# Minibinder substitutions against a HigA family antitoxin

The target was a HigA family addiction module antitoxin from Enterobacteriaceae.

Target sequence: MTEVYTPPAHPGEALGYELFRRGLSQAEAARLLGISAGILGRIMRETAGIAPTVAHRLELAGVGKAAEWLAMQNAFDLWRASFLNYSDVQPFPPRDVPARDVDRSE

Starting binder: SDDEDEKKEIEKELKELKKEIEAVKKIVESGIDNDELAERVKEAKKAKKKADADNLASVSAFKYLLRQLRTALLQYLAANQ

Folding the sequences together gives this model.
């Protein structure tokens, strides 16, 4: 059986849903969170990410856990970055270096 | 203006999302007997009805609910093959 895969969503989707189900306007939610309505709008339009400070404000407001908001943001950022070109990356050399004489007085 | 261009991009995305909900609705209505999926369709349709370019929370909620519905439908179909 084929396993189902869906790309990670921008956390602005879940944030908008939380506002929608609580009947909060963008202005009311911004006031309660102590952030500008413009910042909130950019998050919901998915043109800005959820910063750690906003994630903490959401948790303090009783909307999810800060770590979960940041995990959604990280998953989205990592997924989006996977479409960029990384052909300029070279592997690091192996770390297996012989032991050397070091001052043991430290 | 930048505001007008941004609104047009949101309207374009909203139009595509409305097409997607209609396609998913057809699949569910084609004979899937699952109360959870039926309830998710109803919730997504409520968000669709409220969605517009000037209400970002309703648009975001519609996207969220549609994503949840699509995931649940695909999981149901995979489990019942």
């Amino acid at each position: 059986m084929t396993e189902v895969y869906t790309p990670p969503a921008h956390p602005g989707e879940a944030l908008g849903y939380e506002l929608f189900r609580r009947g909060l306007s963008q202005a009311e939610a911004a006031r309660l969170l102590g952030i500008s309505a413009g910042i909130l709008g950019r998050i919901m339009r998915e043109t800005a990410g959820i910063a750690p400070t906003v994630a903490h404000r959401l948790e303090l407001a009783g909307v999810g856990k800060a770590a979960e908001w940041l995990a959604m943001q990280n998953a989205f950022d990592l997924w989006r970055a996977s479409f960029l070109n990384y052909s300029d990356v070279q592997p690091f050399p192996p770390r297996d270096v012989p032991a050397r004489d070091v001052d043991r007085s430290e | 203006s930048d505001d007008e261009d941004e609104k047009k991009e949101i309207e374009k995305e909203l139009k595509e999302l409305k097409k997607e909900i209609e396609a998913v609705k057809k699949i569910v209505e084609s004979g899937i007997d699952n109360d959870e999926l039926a309830e998710r369709v109803k919730e997504a349709k409520k968000a669709k009805k409220k969605a517009d370019a000037d209400n970002l929370a309703s648009v975001s909620a519609f996207k969220y609910l549609l994503r949840q519905l699509r995931t649940a439908l695909l999981q149901y179909l995979a489990a019942n093959q």

All structures and binding effects here were computed rather than measured, and experiments would be needed to confirm them.

## The binder's first helix

Step 1 made the substitution E11K in the starting design, and computed binding went up sharply. Neither the glutamate nor the lysine had a steady contact with the target. Elsewhere, binder S58 came to rest against target F20, and binder E43 lost its hydrogen bond to target Y17. Reversing the charge may have altered the binder's overall electrostatics or how its helices settled, but the contacts did not explain so large a gain. The E11K design became the baseline.

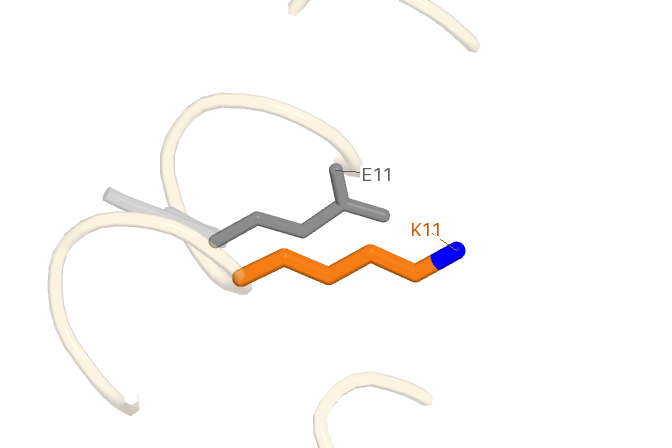
E11K, with the old side chain in gray and the new one in orange; target residues, blue in these close-ups, are too distant to appear here. Here and below, any dashes link polar atoms that lie close in one sampled model; the text follows the consensus of the predictions, so the two can differ.

## The third helix opposite target E13 and E46

Step 2 tried K63R, which was predicted to bind much more weakly than the baseline. The lysine had lain against target E13 and formed a salt bridge with target E46. Arginine did both as well, and binder R67 gained packing against E13. The bulkier guanidinium group may have fitted less well between the acids, though the contacts showed no clear cause. K63 was retained.

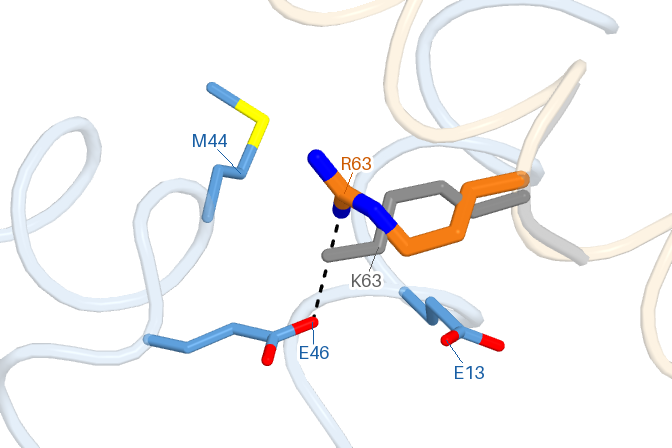
K63R on the binder, shown with target E13, M44 and E46.

With R67E in step 3, computed binding went down steeply. The arginine had hydrogen-bonded to the backbone of target P7, leaned on A9 and formed a salt bridge with E13. The variant had no reliable docked structure, so its contacts could not be read. Glutamate cannot donate that hydrogen bond and would bring a negative charge toward E13, which plausibly explained the loss. The baseline kept R67.

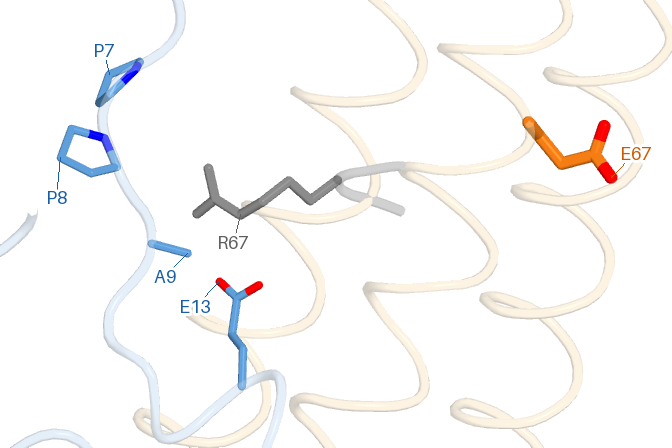
R67E, with the variant laid onto the earlier design's pose beside target P7, P8, A9 and E13.

## The surface around target F20 and M44

Step 4 introduced A57D in the third helix, and predicted binding was weaker. In the baseline, the alanine sat against target G16 and F20. Aspartate met Q26 instead. Binder L56 lost contact with target G41 and M44, and binder S58 left F20, while binder A47 picked it up. A carboxylate is costly to remove from water, and it probably suited this largely nonpolar patch poorly. The substitution was discarded.

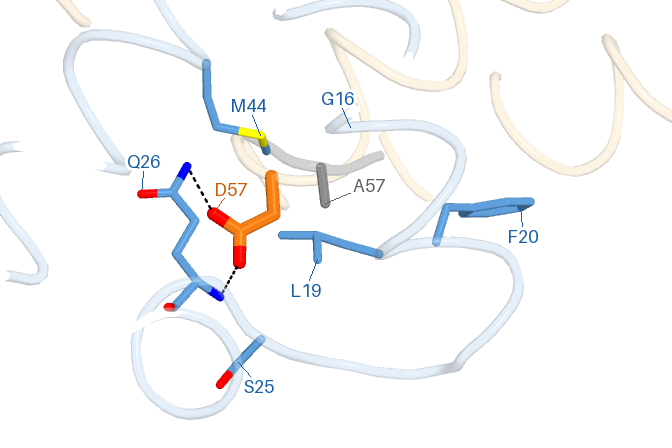
A57D among target G16, L19, F20, S25, Q26 and M44.

In step 5, A57I was predicted to bind more tightly. Where alanine had reached G16 and F20, isoleucine spread across target L19, F20, S25, Q26 and M44, although binder S58 again lost its contact with F20. Taken with the aspartate result, this suggested that the site had spare room and favored filling it with hydrocarbon. A57I joined E11K in the baseline.

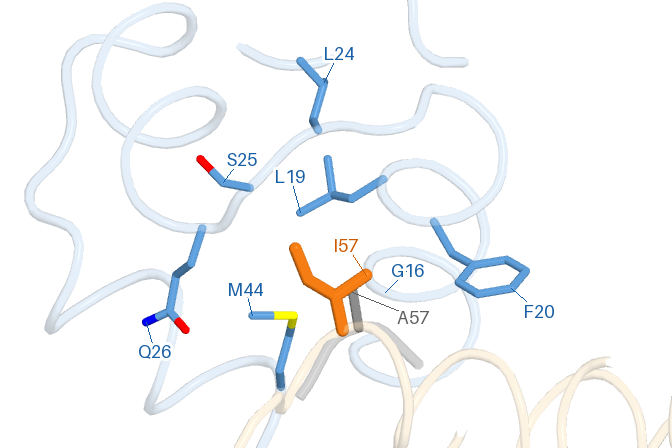
A57I among target G16, L19, F20, L24, S25, Q26 and M44.

## Around target R45, T6 and F20

Step 6, E6D in the first helix, left computed binding about the same. The glutamate had rested against target R45 and formed a salt bridge with it, and the shorter aspartate preserved both interactions. The long, flexible arginine could presumably accommodate either acid. The baseline kept E6.

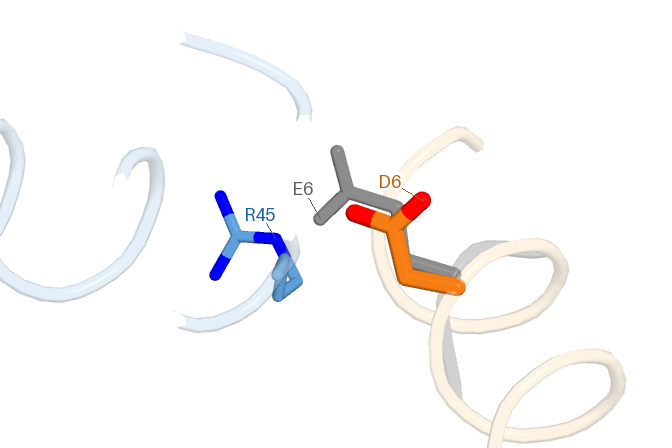
E6D on the binder, next to target R45.

Step 7 placed T71D in the third helix, with little effect on predicted binding. Threonine had only grazed target T6, in the loop near the target's N-terminus, and aspartate did likewise. The position seemed too peripheral for an added charge to matter, and the substitution was not carried forward.

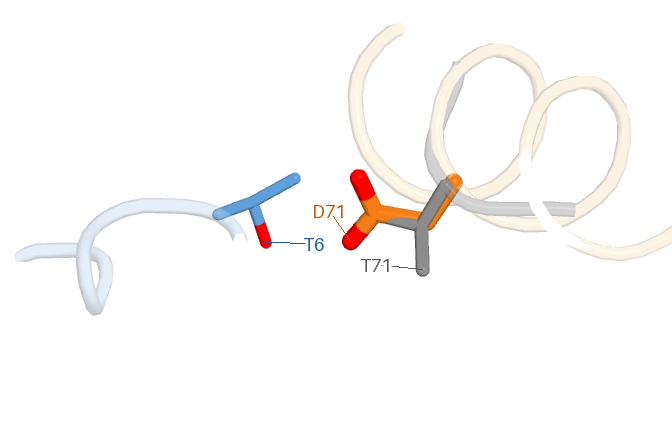
T71D on the binder, next to target T6.

For K50Y in step 8, predicted binding was essentially unchanged. This second-helix lysine had lain against target F20, as its chain of methylene groups allows. Tyrosine met the same residue and found no new partner. An aromatic ring apparently offered no advantage on this side of F20, so K50 stayed.

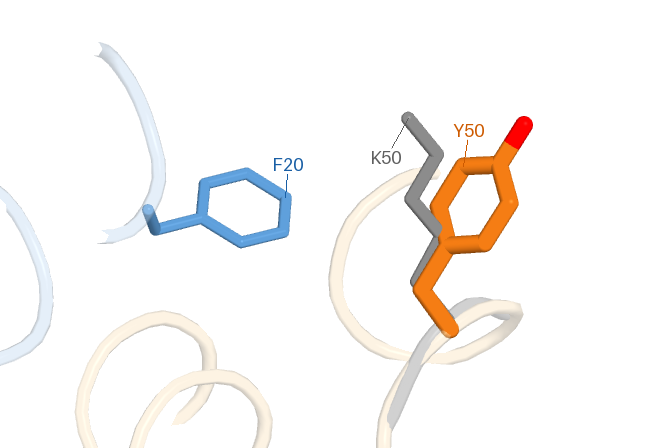
K50Y on the binder, next to target F20.

Step 9 returned to position 6 with E6R, and computed binding held steady. Arginine still lay against target R45, but the salt bridge gave way to a close approach of positive charges. Since glutamate, aspartate and arginine all fared alike, the bridge probably contributed little, perhaps because water screened the charges. The baseline was unchanged.

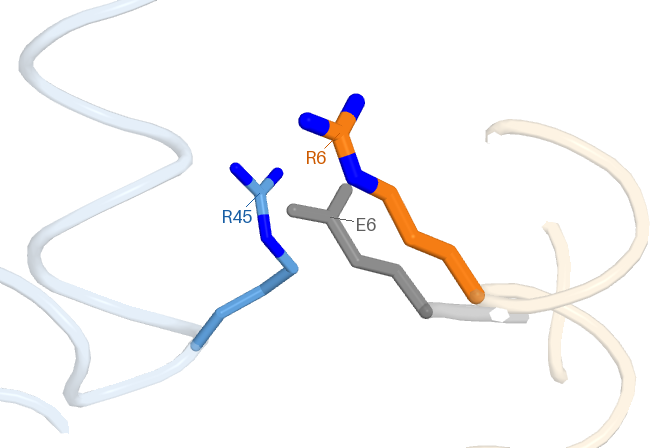
E6R on the binder, next to target R45.

## The third helix across target E13, G16 and Y17

Step 10 made S60V, and computed binding went up. Serine had sat against target G16 and donated a hydrogen bond to the backbone of M44. Valine gave up that bond but packed against E13, G16 and M44, while binder R67 gained packing against E13. Glycine leaves an opening on a helix surface, and covering it with a compact nonpolar group apparently outweighed the lost hydrogen bond. S60V entered the baseline alongside E11K and A57I.

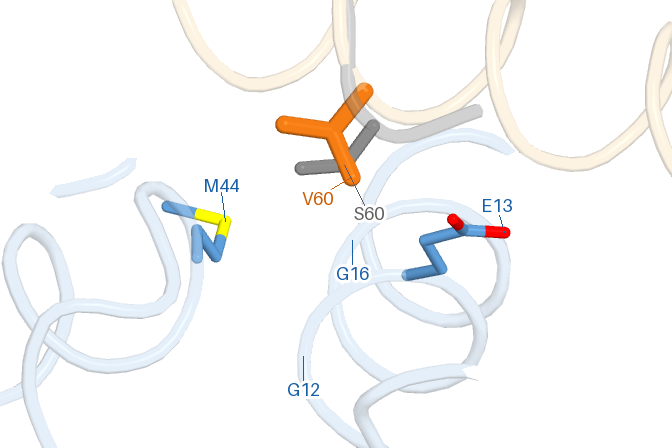
S60V among target G12, E13, G16 and M44.

After K63F in step 11, predicted binding was far weaker. The lysine had still been lying along target E13 and pairing with E46, whereas the phenylalanine variant could not be placed on the target with confidence. A rigid, uncharged ring cannot form that salt bridge. Charge alone could not be the whole explanation, however, because arginine had also fared badly here. The site seemed to need lysine's slim, flexible shape as well, and K63 remained.

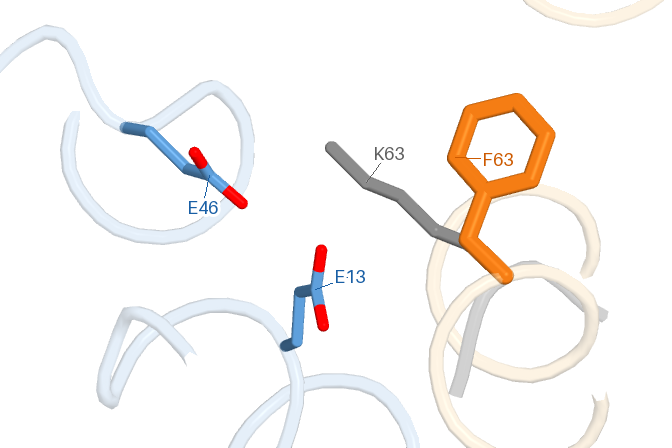
K63F on the binder, shown with target E13 and E46.

The Y64K variant of step 12 was predicted to bind more weakly. Tyrosine had covered target E13, A14 and Y17, which lie together on a helix. Lysine kept E13 and Y17 but missed A14, and binder A61 also lost contact with Y17. No salt bridge appeared despite the nearby acid. The narrow chain probably could not replace the broad surface of a ring, and the baseline kept Y64.

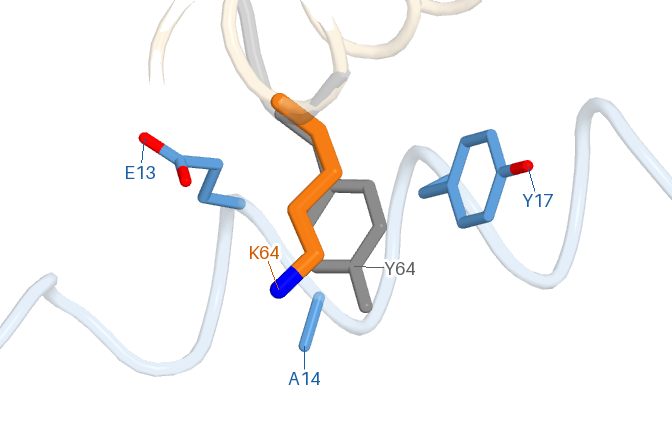
Y64K opposite target E13, A14 and Y17.

## The target's N-terminal loop

Step 13 tested Q75N near the end of the third helix, and computed binding hardly moved. Glutamine had rested on target V4. The shorter asparagine met E3 and hydrogen-bonded to the backbone of V4. A new bond to an exposed and possibly mobile loop may merely have replaced one to water. The substitution was not kept.

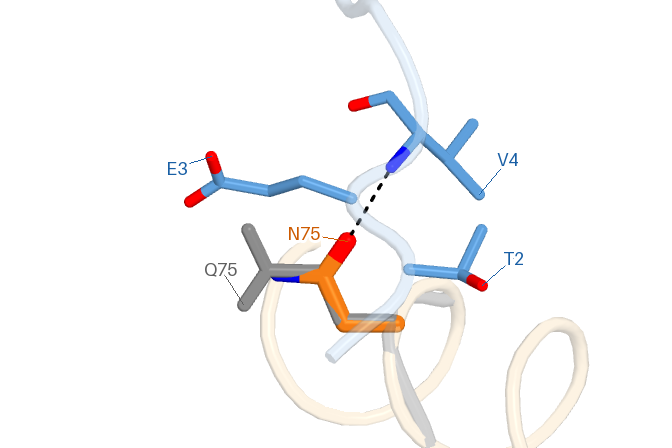
Q75N beside target T2, E3 and V4.

A78Y, in step 14, was predicted to bind about as tightly as the baseline. Alanine had only brushed target T2 and V4, while tyrosine made fuller contact with E3 and V4. As in the previous step, extra contact with this end of the target brought no computed benefit, which suggested that it was a poor anchor. A78 stayed.

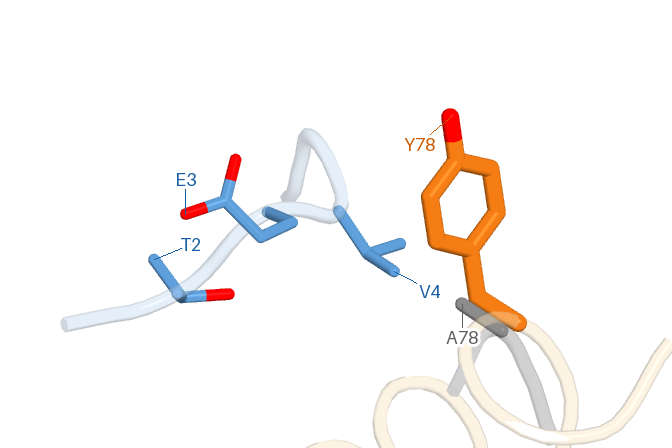
A78Y beside target T2, E3 and V4.

## The neighborhood of target E13 and Y17

Step 15 introduced R67M, and predicted binding was weaker. In this baseline, the arginine packed against target A9 and E13 and formed a salt bridge with E13, though its earlier hydrogen bond to P7 was no longer seen. Methionine made only glancing contact with E13. A long neutral side chain thus cost less than glutamate had in step 3, consistent with a site that favored positive charge and penalized negative charge. R67 was retained.

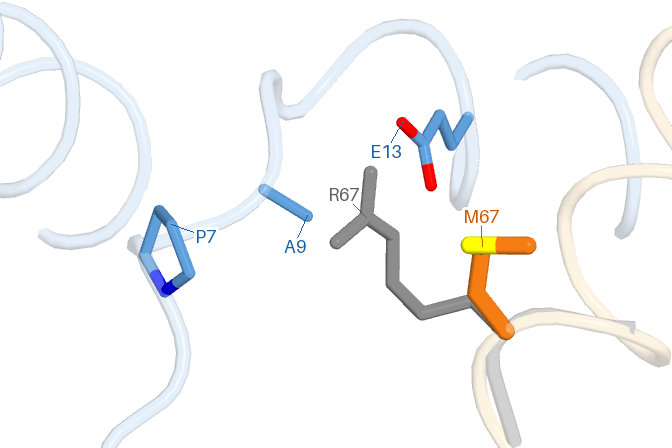
R67M on the binder, shown with target P7, A9 and E13.

Computed binding stayed level with E43L in step 16. This second-helix glutamate had hydrogen-bonded to target Y17 in the starting design, but by now was only just in touch with it. Leucine made no lasting contact with the target. There was apparently little interaction left to lose, and the baseline kept E43.

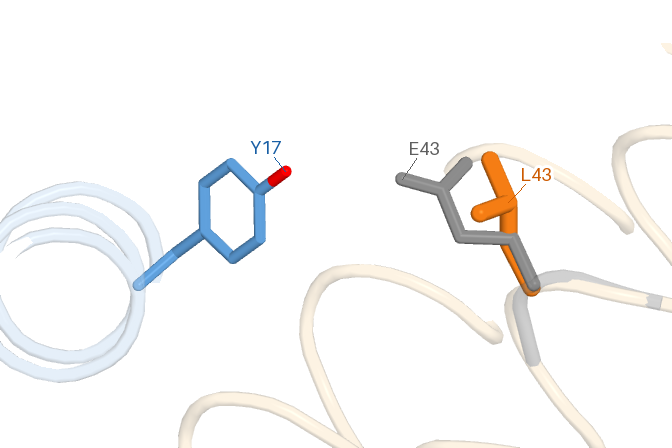
E43L on the binder, shown with target Y17.

Step 17 tried Y64F, and predicted binding was much the same. Phenylalanine covered target E13, A14 and Y17 just as tyrosine had. Set beside the lysine result, this implied that the ring mattered and the hydroxyl was dispensable. The baseline kept Y64.

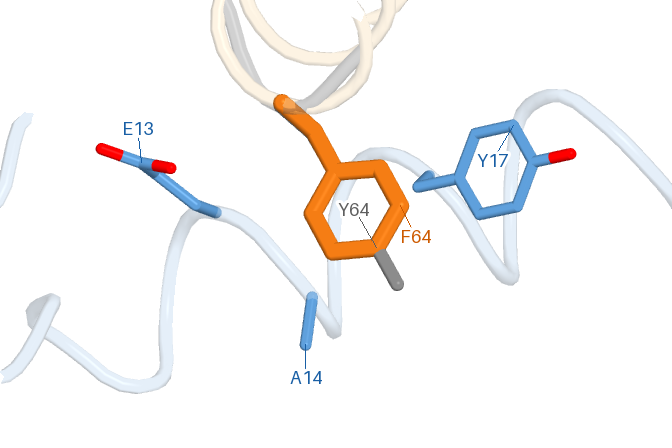
Y64F opposite target E13, A14 and Y17.

## The resulting design

The best design overall carried E11K, A57I and S60V. It was predicted to bind much more tightly than the starting design, and its interface was modelled with confidence.

Final binder: SDDEDEKKEIKKELKELKKEIEAVKKIVESGIDNDELAERVKEAKKAKKKADADNLISVVAFKYLLRQLRTALLQYLAANQ

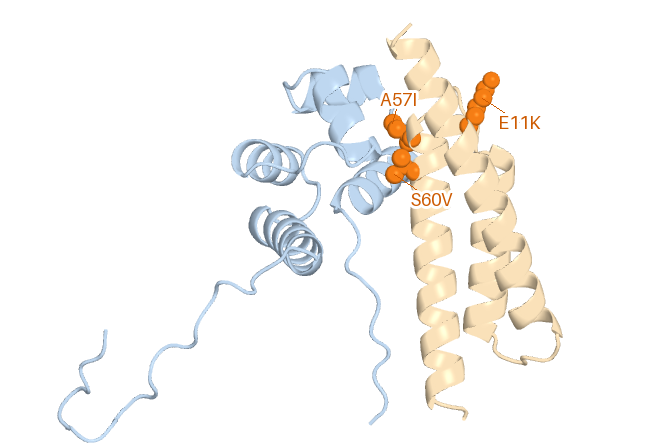
The whole final complex, with the target in pale blue, the binder in pale orange and the side chains that differ from the start as orange spheres.

## What the target wants from a binder

The predictions favored an interface carried by the binder's third helix, with a nonpolar center. Position 57 did best with a branched hydrophobic residue, isoleucine, against target L19, F20 and M44. Position 60 did better with valine over target G16, even at the cost of a hydrogen bond. Position 64 called for an aromatic ring across target E13, A14 and Y17, either tyrosine or phenylalanine. Binder L56, A61 and L65 added packing around this center but were never varied.

Beside the center, the predictions favored particular positive residues: lysine at 63, paired with target E46, and arginine at 67, paired with target E13. Lysine at binder position 11 also gave a large computed gain, although it had no steady target contact and the reason remained unclear.

Binder positions 6, 43, 50, 71, 75 and 78 tolerated the substitutions tried, and added contact with the target's N-terminal loop did not raise predicted binding. The predictions argued against an acid at 57 or 67, methionine at 67, lysine in place of the ring at 64, and replacing K63, even with arginine.